Biochemist: Which surface of the target, a copper-binding protein from Zwartia, does this antibody Fv cover? Here are the sequences.

Target: MIKLFLGMTICALSANSFAQAMAEGVVRRIDLDNNKITIRHGDIKALDMPPMTMVFVAKQPALLKSLQPGDEVEFEAFEVNGQYLVGKIKKK

Starting Fv: VH: QVQLVQSGAEVKKPGSSVKVSCKASGYTFNDNDMSWVRQAPGQGLEWIGGIFPLQGKANYNAKFQGRVTITVDKSTTTAYMELSSLRSEDTAVYFCAREHVDEDSTGFDVWGQGTTVTVSS VL: DIQMTQSPSSLSASVGDRVTITCKASQSVYSYLAWYQQKPGKAPKFLIYAASSRASGVPDRFSGSGSGTDFTLTISSLQPEDFATYFCQQLIITPYTFGQGTKLEIK

Here is the predicted structure of the unmutated complex.
């Protein structure tokens, strides 16, 4: 039983990529007017973040157009100039 | 097919304003950001600003310091860029460009034909 | 603002040559990097997105590579229609800045 978990975890988490790994989370709030999205996310290793709820600035407003609270998402997260951004984001 | 068709060339005097239109067709206008880019003669490309039609709020390059206004008319699927207090250095070709927002794509995938704005005394 | 610096500013090459153009960002843009081709009197044409993905209809001889700050556009076997000016652009954060361009001329 434990061996099966290790196999799956290692394949998913050990990618050391210069392209951003996709993070996962649930949308809590969308503020299109201020280009912000609140996500309850899992680990984001690229940013040294444990699971938490955070507000991100969308890289561009169009990324938010088809999202709503409750959506399960995969997304890229970045830190640029002290701000936390989401890039690609899609419903699971 | 996706098209962006811009208004015709303009000759302007310093201190005046110009308003360029960009008529979009062949896609759902509200789905994509629209950007404006200019190119002075023999020079590179410079991003002016952009707008997401559904939001209606423009974002600007600070270089244009309140001289530019970007708007949309969703009912005519047309974007507008107005540049005021024109100077000779504003002489350029002005492009509208659609920012592609697909899952795996980022960039300006469709461009208007350009609008030449000439500012001379 | 993120500065994008292309090298070389111009080059001359012959049909059939392999051509490499570089683009350097002043800070990481991750893979949010596009390449465009522009011919005189025309709008730019979308060539490469996400640093390495070809836009629709772009021939296989065009390839992009890199991430972070250092990016390369390669044309593996130059064709007559490839003589143009090439621009890179970062799209991580506004203003979406372009490189100064690389003019590719026939030798």
């Amino acid at each position: 039983m434990i061996k099966l978990f290790l196999g799956m975890t290692i394949c998913a988490l050990s990618a050391n990529s210069f392209a951003q790994a996709m993070a996962e989370g649930v949308v809590r709030r969308i503020d299109l007017d201020n280009n912000k999205i609140t996500i309850r996310h899992g680990d984001i290793k690229a940013l040294d973040m444990p699971p938490m709820t955070m507000v991100f600035v969308a890289k561009q407003p169009a990324l938010l157009k088809s999202l709503q609270p409750g959506d399960e998402v995969e997304f890229e997260a970045f830190e640029v100039n002290g701000q936390y951004l989401v890039g690609k984001i899609k419903k699971k | 097919q996706v098209q962006l068709v811009q208004s015709g060339a303009e000759v302007k005097k310093p201190g005046s304003s110009v308003k360029v239109s960009c008529k979009a067709s062949g896609y759902t206008f509200n789905d994509n950001d629209m950007s404006w880019v200019r190119q002075a003669p023999g020079q590179g490309l410079e991003w002016i600003g952009g707008i997401f039609p559904l939001q209606g709020k423009a974002n600007y390059n600070a270089k244009f310091q309140g001289r530019v206004t970007i708007t949309v008319d969703k009912s005519t699927t047309t974007a507008y860029m107005e540049l005021s207090s024109l100077r000779s250095e504003d002489t350029a070709v002005y492009f509208c460009a659609r920012e592609h927002v697909d899952e795996d794509s980022t960039g300006f995938d469709v461009w208007g034909q350009g609008t030449t704005v000439t500012v001379s005394s | 603002d993120i500065q994008m610096t292309q090298s070389p500013s111009s080059l001359s090459a012959s049909v059939g040559d392999r051509v490499t153009i570089t683009c350097k960002a002043s800070q990481s843009v991750y893979s949010y990097l596009a390449w465009y081709q522009q011919k005189p009197g025309k709008a730019p044409k979308f060539l490469i997105y996400a640093a390495s993905s070809r836009a629709s209809g772009v021939p296989d001889r065009f390839s992009g590579s890199g991430s972070g700050t250092d990016f390369t556009l390669t044309i593996s076997s130059l064709q007559p229609e490839d003589f143009a000016t090439y621009f890179c652009q970062q799209l991580i954060i506004t203003p979406y800045t372009f490189g100064q361009g690389t003019k590719l001329e026939i030798k």

Structural biologist: The heavy chain, HC, covers a short helix and nearby loops, while the light chain, LC, lies across neighbouring strands. Numbering is sequential along each chain. None of these binders has been made or assayed, so structures and outcomes alike are predictions.

Biochemist: LC Tyr32, in CDR-L1, rests against target Lys59 and Phe78 and hydrogen-bonds to Glu76 and the Lys88 backbone. Does Tyr32→Gln make a better binder?

Structural biologist: Yes, it is predicted to, and this becomes the working design. Glutamine keeps both packing partners and trades the old hydrogen bonds for one to target Lys59, which may explain the gain. HC Asp104 now sits near target Glu76.

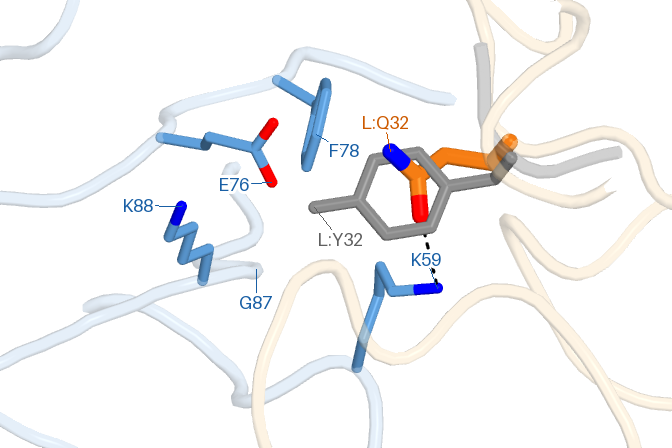
LC Tyr32→Gln, old side chain gray and new orange, with target Lys59, Glu76, Phe78 and Lys88 in blue. Only one of the repeated predictions is pictured each time, with dashes for its possible hydrogen bonds; a bond that most other predictions lack is treated as absent in the text.

Biochemist: So HC Asp104, in CDR-H3, faces a like charge. Would you expect Asp104→Arg to loosen the hold?

Structural biologist: Yes, the predicted hold is far looser. No reliable pose emerges, so contacts cannot explain why reversing the charge costs so much.

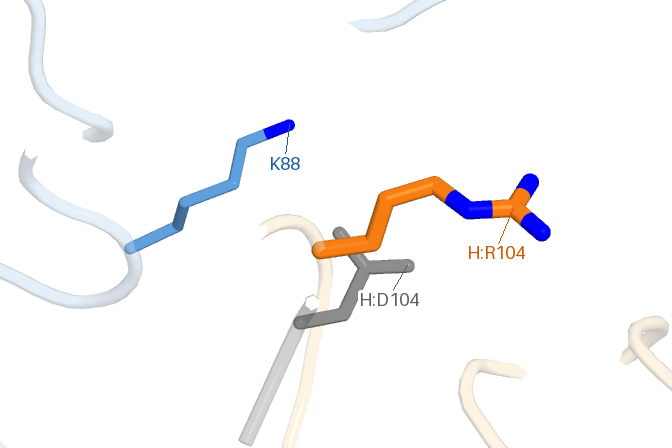
HC Asp104→Arg with target Lys88.

Biochemist: HC Asp31, in CDR-H1, leans on target Lys65. With Asp31→Trp, would the binder hold more firmly?

Structural biologist: No, less firmly in the model. Tryptophan reaches target Ala62 as well as Lys65, but the pose shifts, HC Asp33 loses its hydrogen bond to Ala62, and HC Phe52 leaves Lys65. The bulky ring probably disturbs the fit along the helix.

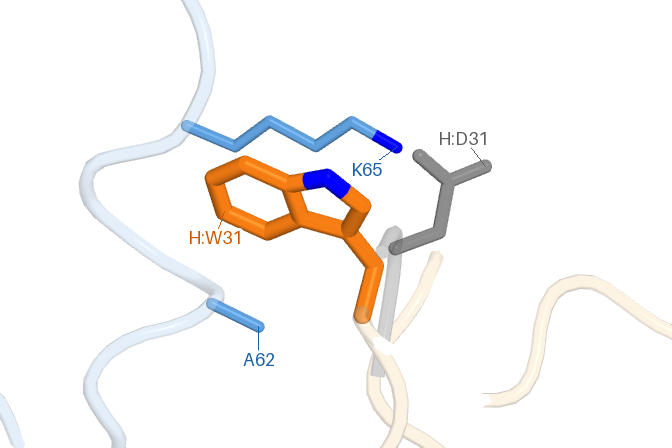
HC Asp31→Trp with target Ala62 and Lys65.

Biochemist: HC Asn32 and LC Ser31, each in its chain's first CDR, only graze target Ala62 and Gln20, respectively. Do HC Asn32→Ser and LC Ser31→Ala together improve binding?

Structural biologist: No, predicted binding is about the same, and neither is kept. The serine finds no lasting partner and the alanine still grazes target Gln20, suggesting that these small side chains contribute little.

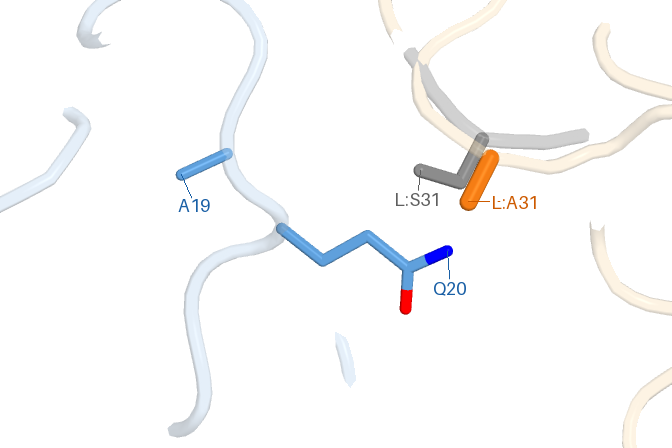
LC Ser31→Ala with target Ala19 and Gln20.

Biochemist: HC Asp104 still lies near target Glu76. Should Asp104→Ser weaken the grip?

Structural biologist: No, the computed grip is essentially unchanged, and aspartate stays. Serine just brushes target Lys88. The negative charge seems dispensable, so arginine's trouble may be its size or positive charge.

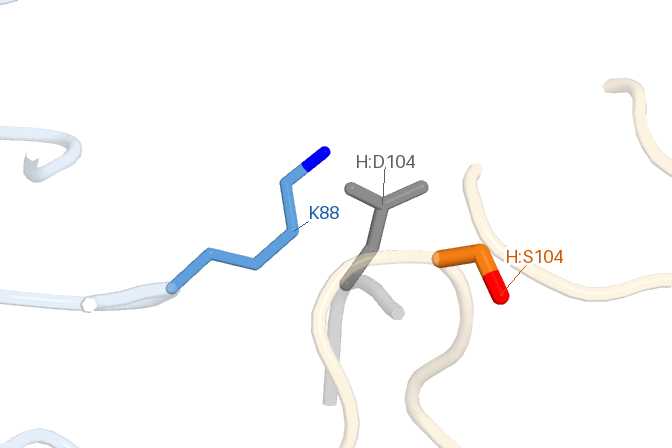
HC Asp104→Ser with target Lys88.

Biochemist: LC Ser31 hardly reaches target Gln20. Would a Ser31→Pro mutant hold on more firmly?

Structural biologist: No, far less firmly by prediction, with no dependable placement on the target. Since alanine is tolerated, proline's constrained backbone and missing amide hydrogen may distort CDR-L1.

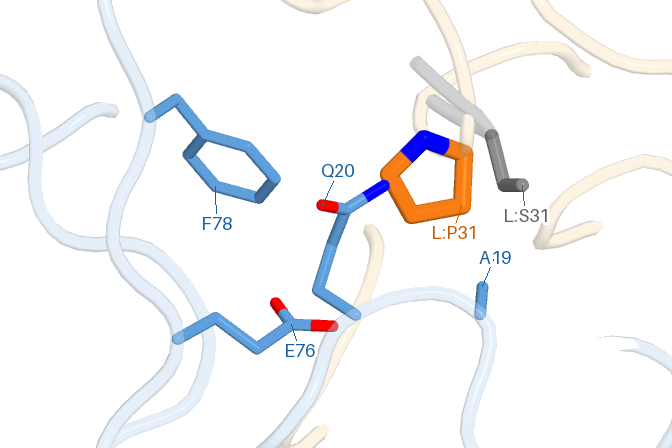
LC Ser31→Pro overlaid on the earlier pose, with target Gln20, Glu76 and Phe78.

Biochemist: LC Tyr96, in CDR-L3, hydrogen-bonds to the backbone of target Lys59. Is Tyr96→Trp an improvement?

Structural biologist: Yes, a predicted one, and it joins the working design. Tryptophan gives up that bond and lies against target Gln60. Its broader ring plausibly fills this spot better.

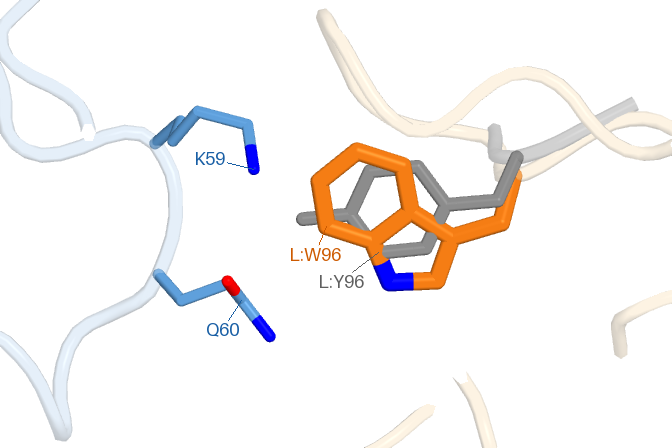
LC Tyr96→Trp with target Lys59 and Gln60.

Biochemist: HC Asn32 skims target Ala62, and HC Glu103, in CDR-H3, skims target Lys88. Would you expect Asn32→Leu with Glu103→Gly to loosen the hold?

Structural biologist: Yes, the modelled hold loosens. Both new residues remain marginal to the interface, so the contacts offer no explanation, and neither substitution can be blamed alone.

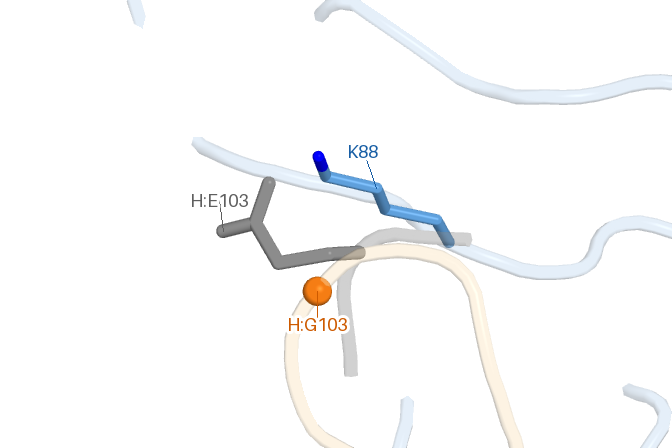
HC Glu103→Gly with target Lys88.

Biochemist: HC Phe52, in CDR-H2, spans target Leu32, Pro61, Ala62 and Lys65, while HC Asn32 grazes Ala62. Would Asn32→Tyr plus Phe52→Asn give a firmer grip?

Structural biologist: No, the predicted grip is about as firm, and the working design stands. Tyrosine hardly meets target Ala62, and asparagine retains only Pro61. HC Asp33 gains packing against both, perhaps offsetting the lost ring.

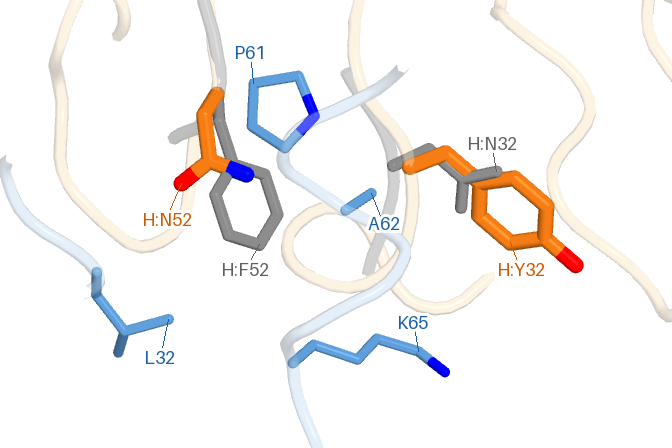
HC Phe52→Asn and Asn32→Tyr with target Leu32, Pro61, Ala62 and Lys65.

Biochemist: LC Ile93, in CDR-L3, sits against target Val80. Does Ile93→Phe make a better binder?

Structural biologist: No, a far worse one in the predictions, without a trustworthy pose. Both side chains are hydrophobic, so the ring may simply be the wrong shape for this strand.

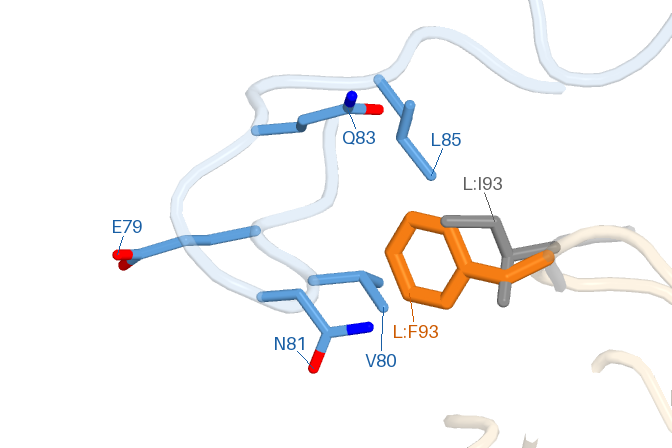
LC Ile93→Phe overlaid on the earlier pose, with target Val80, Asn81 and Leu85.

Biochemist: Back to HC Phe52, covering target Leu32, Pro61, Ala62 and Lys65. Would Phe52→Val weaken the hold?

Structural biologist: Yes, the computed hold weakens greatly. Valine reaches only target Pro61. Yet asparagine loses the same contacts without that penalty, so lost packing cannot be the whole reason. Its polarity, or the accompanying HC Tyr32, may make the difference.

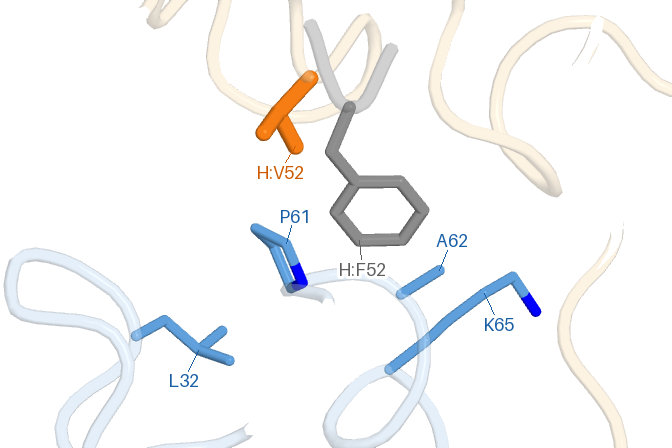
HC Phe52→Val with target Leu32, Pro61, Ala62 and Lys65.

Biochemist: In CDR-H3, HC His100 brushes target Gln60, and HC Thr106 brushes target Lys59 and Gln60. With His100→Asp and Thr106→Gly, would the binder hold more firmly?

Structural biologist: Yes, more firmly as modelled, and both enter the working design. Their contacts stay faint, while HC Lys57 loses its hydrogen bond to target Asp33 and LC Gln32 its packing against target Lys59. That doesn't explain the gain, though the loop may settle more easily.

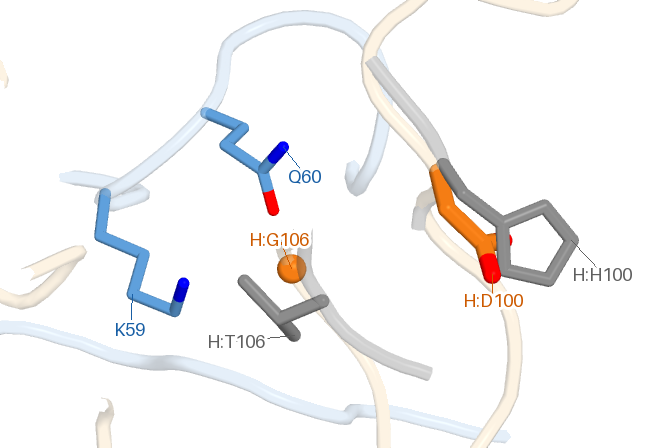
HC His100→Asp and Thr106→Gly with target Lys59 and Gln60.

Biochemist: HC Gln55, in CDR-H2, hydrogen-bonds to the backbone of target Leu32 and Asp33, and HC Glu99, in CDR-H3, to target Gln60. Do Gln55→Tyr and Glu99→Gln improve the binder?

Structural biologist: No, it is predicted to be much worse, and its position is uncertain. Tyrosine probably cannot reproduce the amide's bonds to that loop, but either substitution could be responsible.

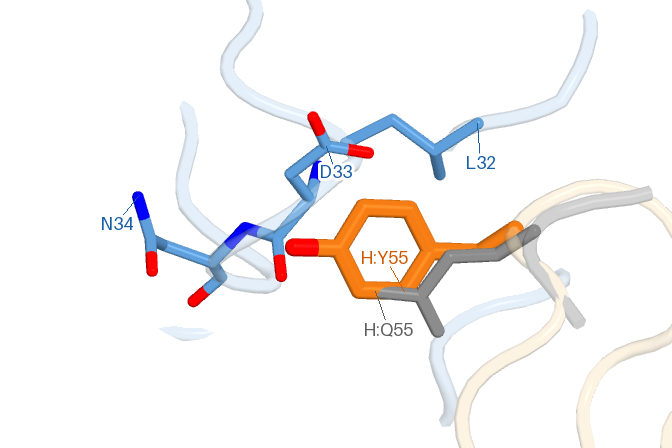
HC Gln55→Tyr overlaid on the earlier pose, with target Leu32, Asp33 and Asn34.

Biochemist: HC Asp33, in CDR-H1, touches target Ala62 and hydrogen-bonds to its backbone. LC Leu91, in CDR-L3, bonds through its own backbone to target Lys59. Would you expect HC Asp33→Gly with LC Leu91→Asp to loosen the hold?

Structural biologist: No, the predicted hold tightens, and both are kept. LC Asp91 retains the backbone bond and adds a salt bridge to target Lys59, while the glycine scarcely meets Ala62. The HC Ser105 backbone also bonds to that lysine, HC Gln55 meets target Pro61, and HC Lys57 regains target Asp33, although HC Glu99 loses its bond to target Gln60. Pairing the lysine's charge is a plausible reason, but the glycine may contribute too.

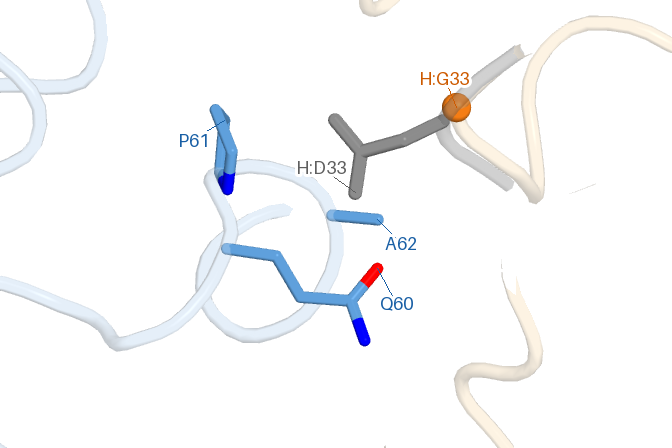
HC Asp33→Gly with target Gln60, Pro61 and Ala62.

Biochemist: HC Val101, in CDR-H3, nestles among target Gln60, Ala62 and Leu63, and LC Ile93 meets target Val80. Would HC Val101→Phe with LC Ile93→Ser hold more firmly?

Structural biologist: No, far less firmly by prediction, with no convincing pose. Phenylalanine may crowd the helix, serine may forfeit a hydrophobic contact, or both.

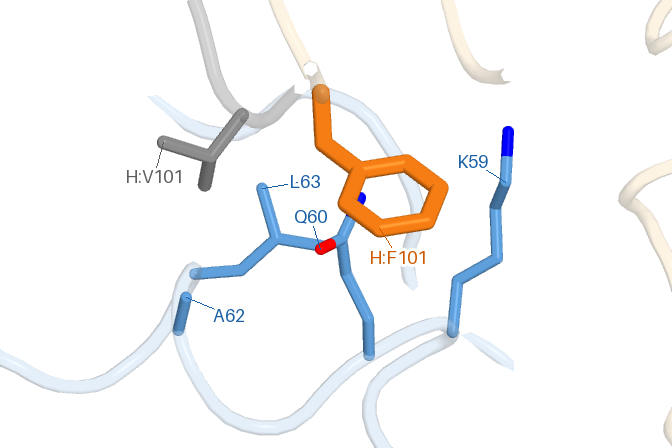
HC Val101→Phe overlaid on the earlier pose, with target Gln60, Ala62 and Leu63.

Biochemist: Which design ranks highest overall?

Structural biologist: The one carrying HC Asp33→Gly, His100→Asp and Thr106→Gly with LC Tyr32→Gln, Leu91→Asp and Tyr96→Trp. It is predicted to bind far better than the start, with a confidently modelled interface.

Final Fv: VH: QVQLVQSGAEVKKPGSSVKVSCKASGYTFNDNGMSWVRQAPGQGLEWIGGIFPLQGKANYNAKFQGRVTITVDKSTTTAYMELSSLRSEDTAVYFCAREDVDEDSGGFDVWGQGTTVTVSS VL: DIQMTQSPSSLSASVGDRVTITCKASQSVYSQLAWYQQKPGKAPKFLIYAASSRASGVPDRFSGSGSGTDFTLTISSLQPEDFATYFCQQDIITPWTFGQGTKLEIK

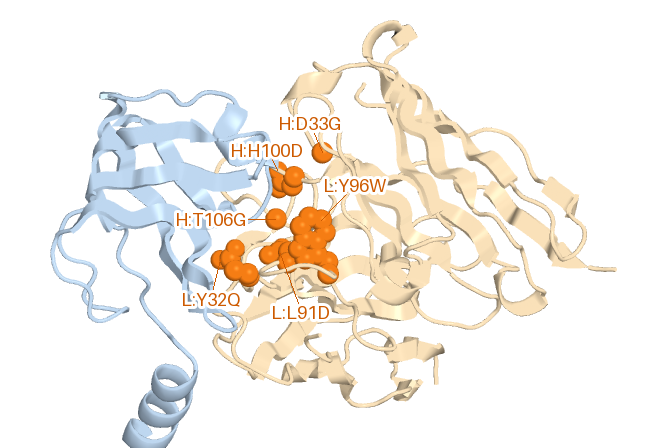
The final complex, target pale blue and binder pale orange, with side chains that differ from the start as orange spheres.

Biochemist: So what does this target want from a binder?

Structural biologist: The predictions favor polar and acidic partners around target Lys59, supplied by LC Gln32 and Asp91, and a broad ring, LC Trp96, against target Gln60. Hydrophobic side chains cover either side: HC Phe52 and Val101 on the helix, and LC Tyr30, Ile92 and Ile93 over target Phe78 and Val80. HC Gln55 and Lys57 offer hydrogen bonds to the backbone around target Asp33. HC Asp100 with Gly106, and HC Gly33 with LC Asp91, are supported only as pairs.

The predictions disfavor tryptophan at HC 31, valine at HC 52, arginine at HC 104, proline at LC 31 and phenylalanine at LC 93. Added bulk appears to help only where there is room for it.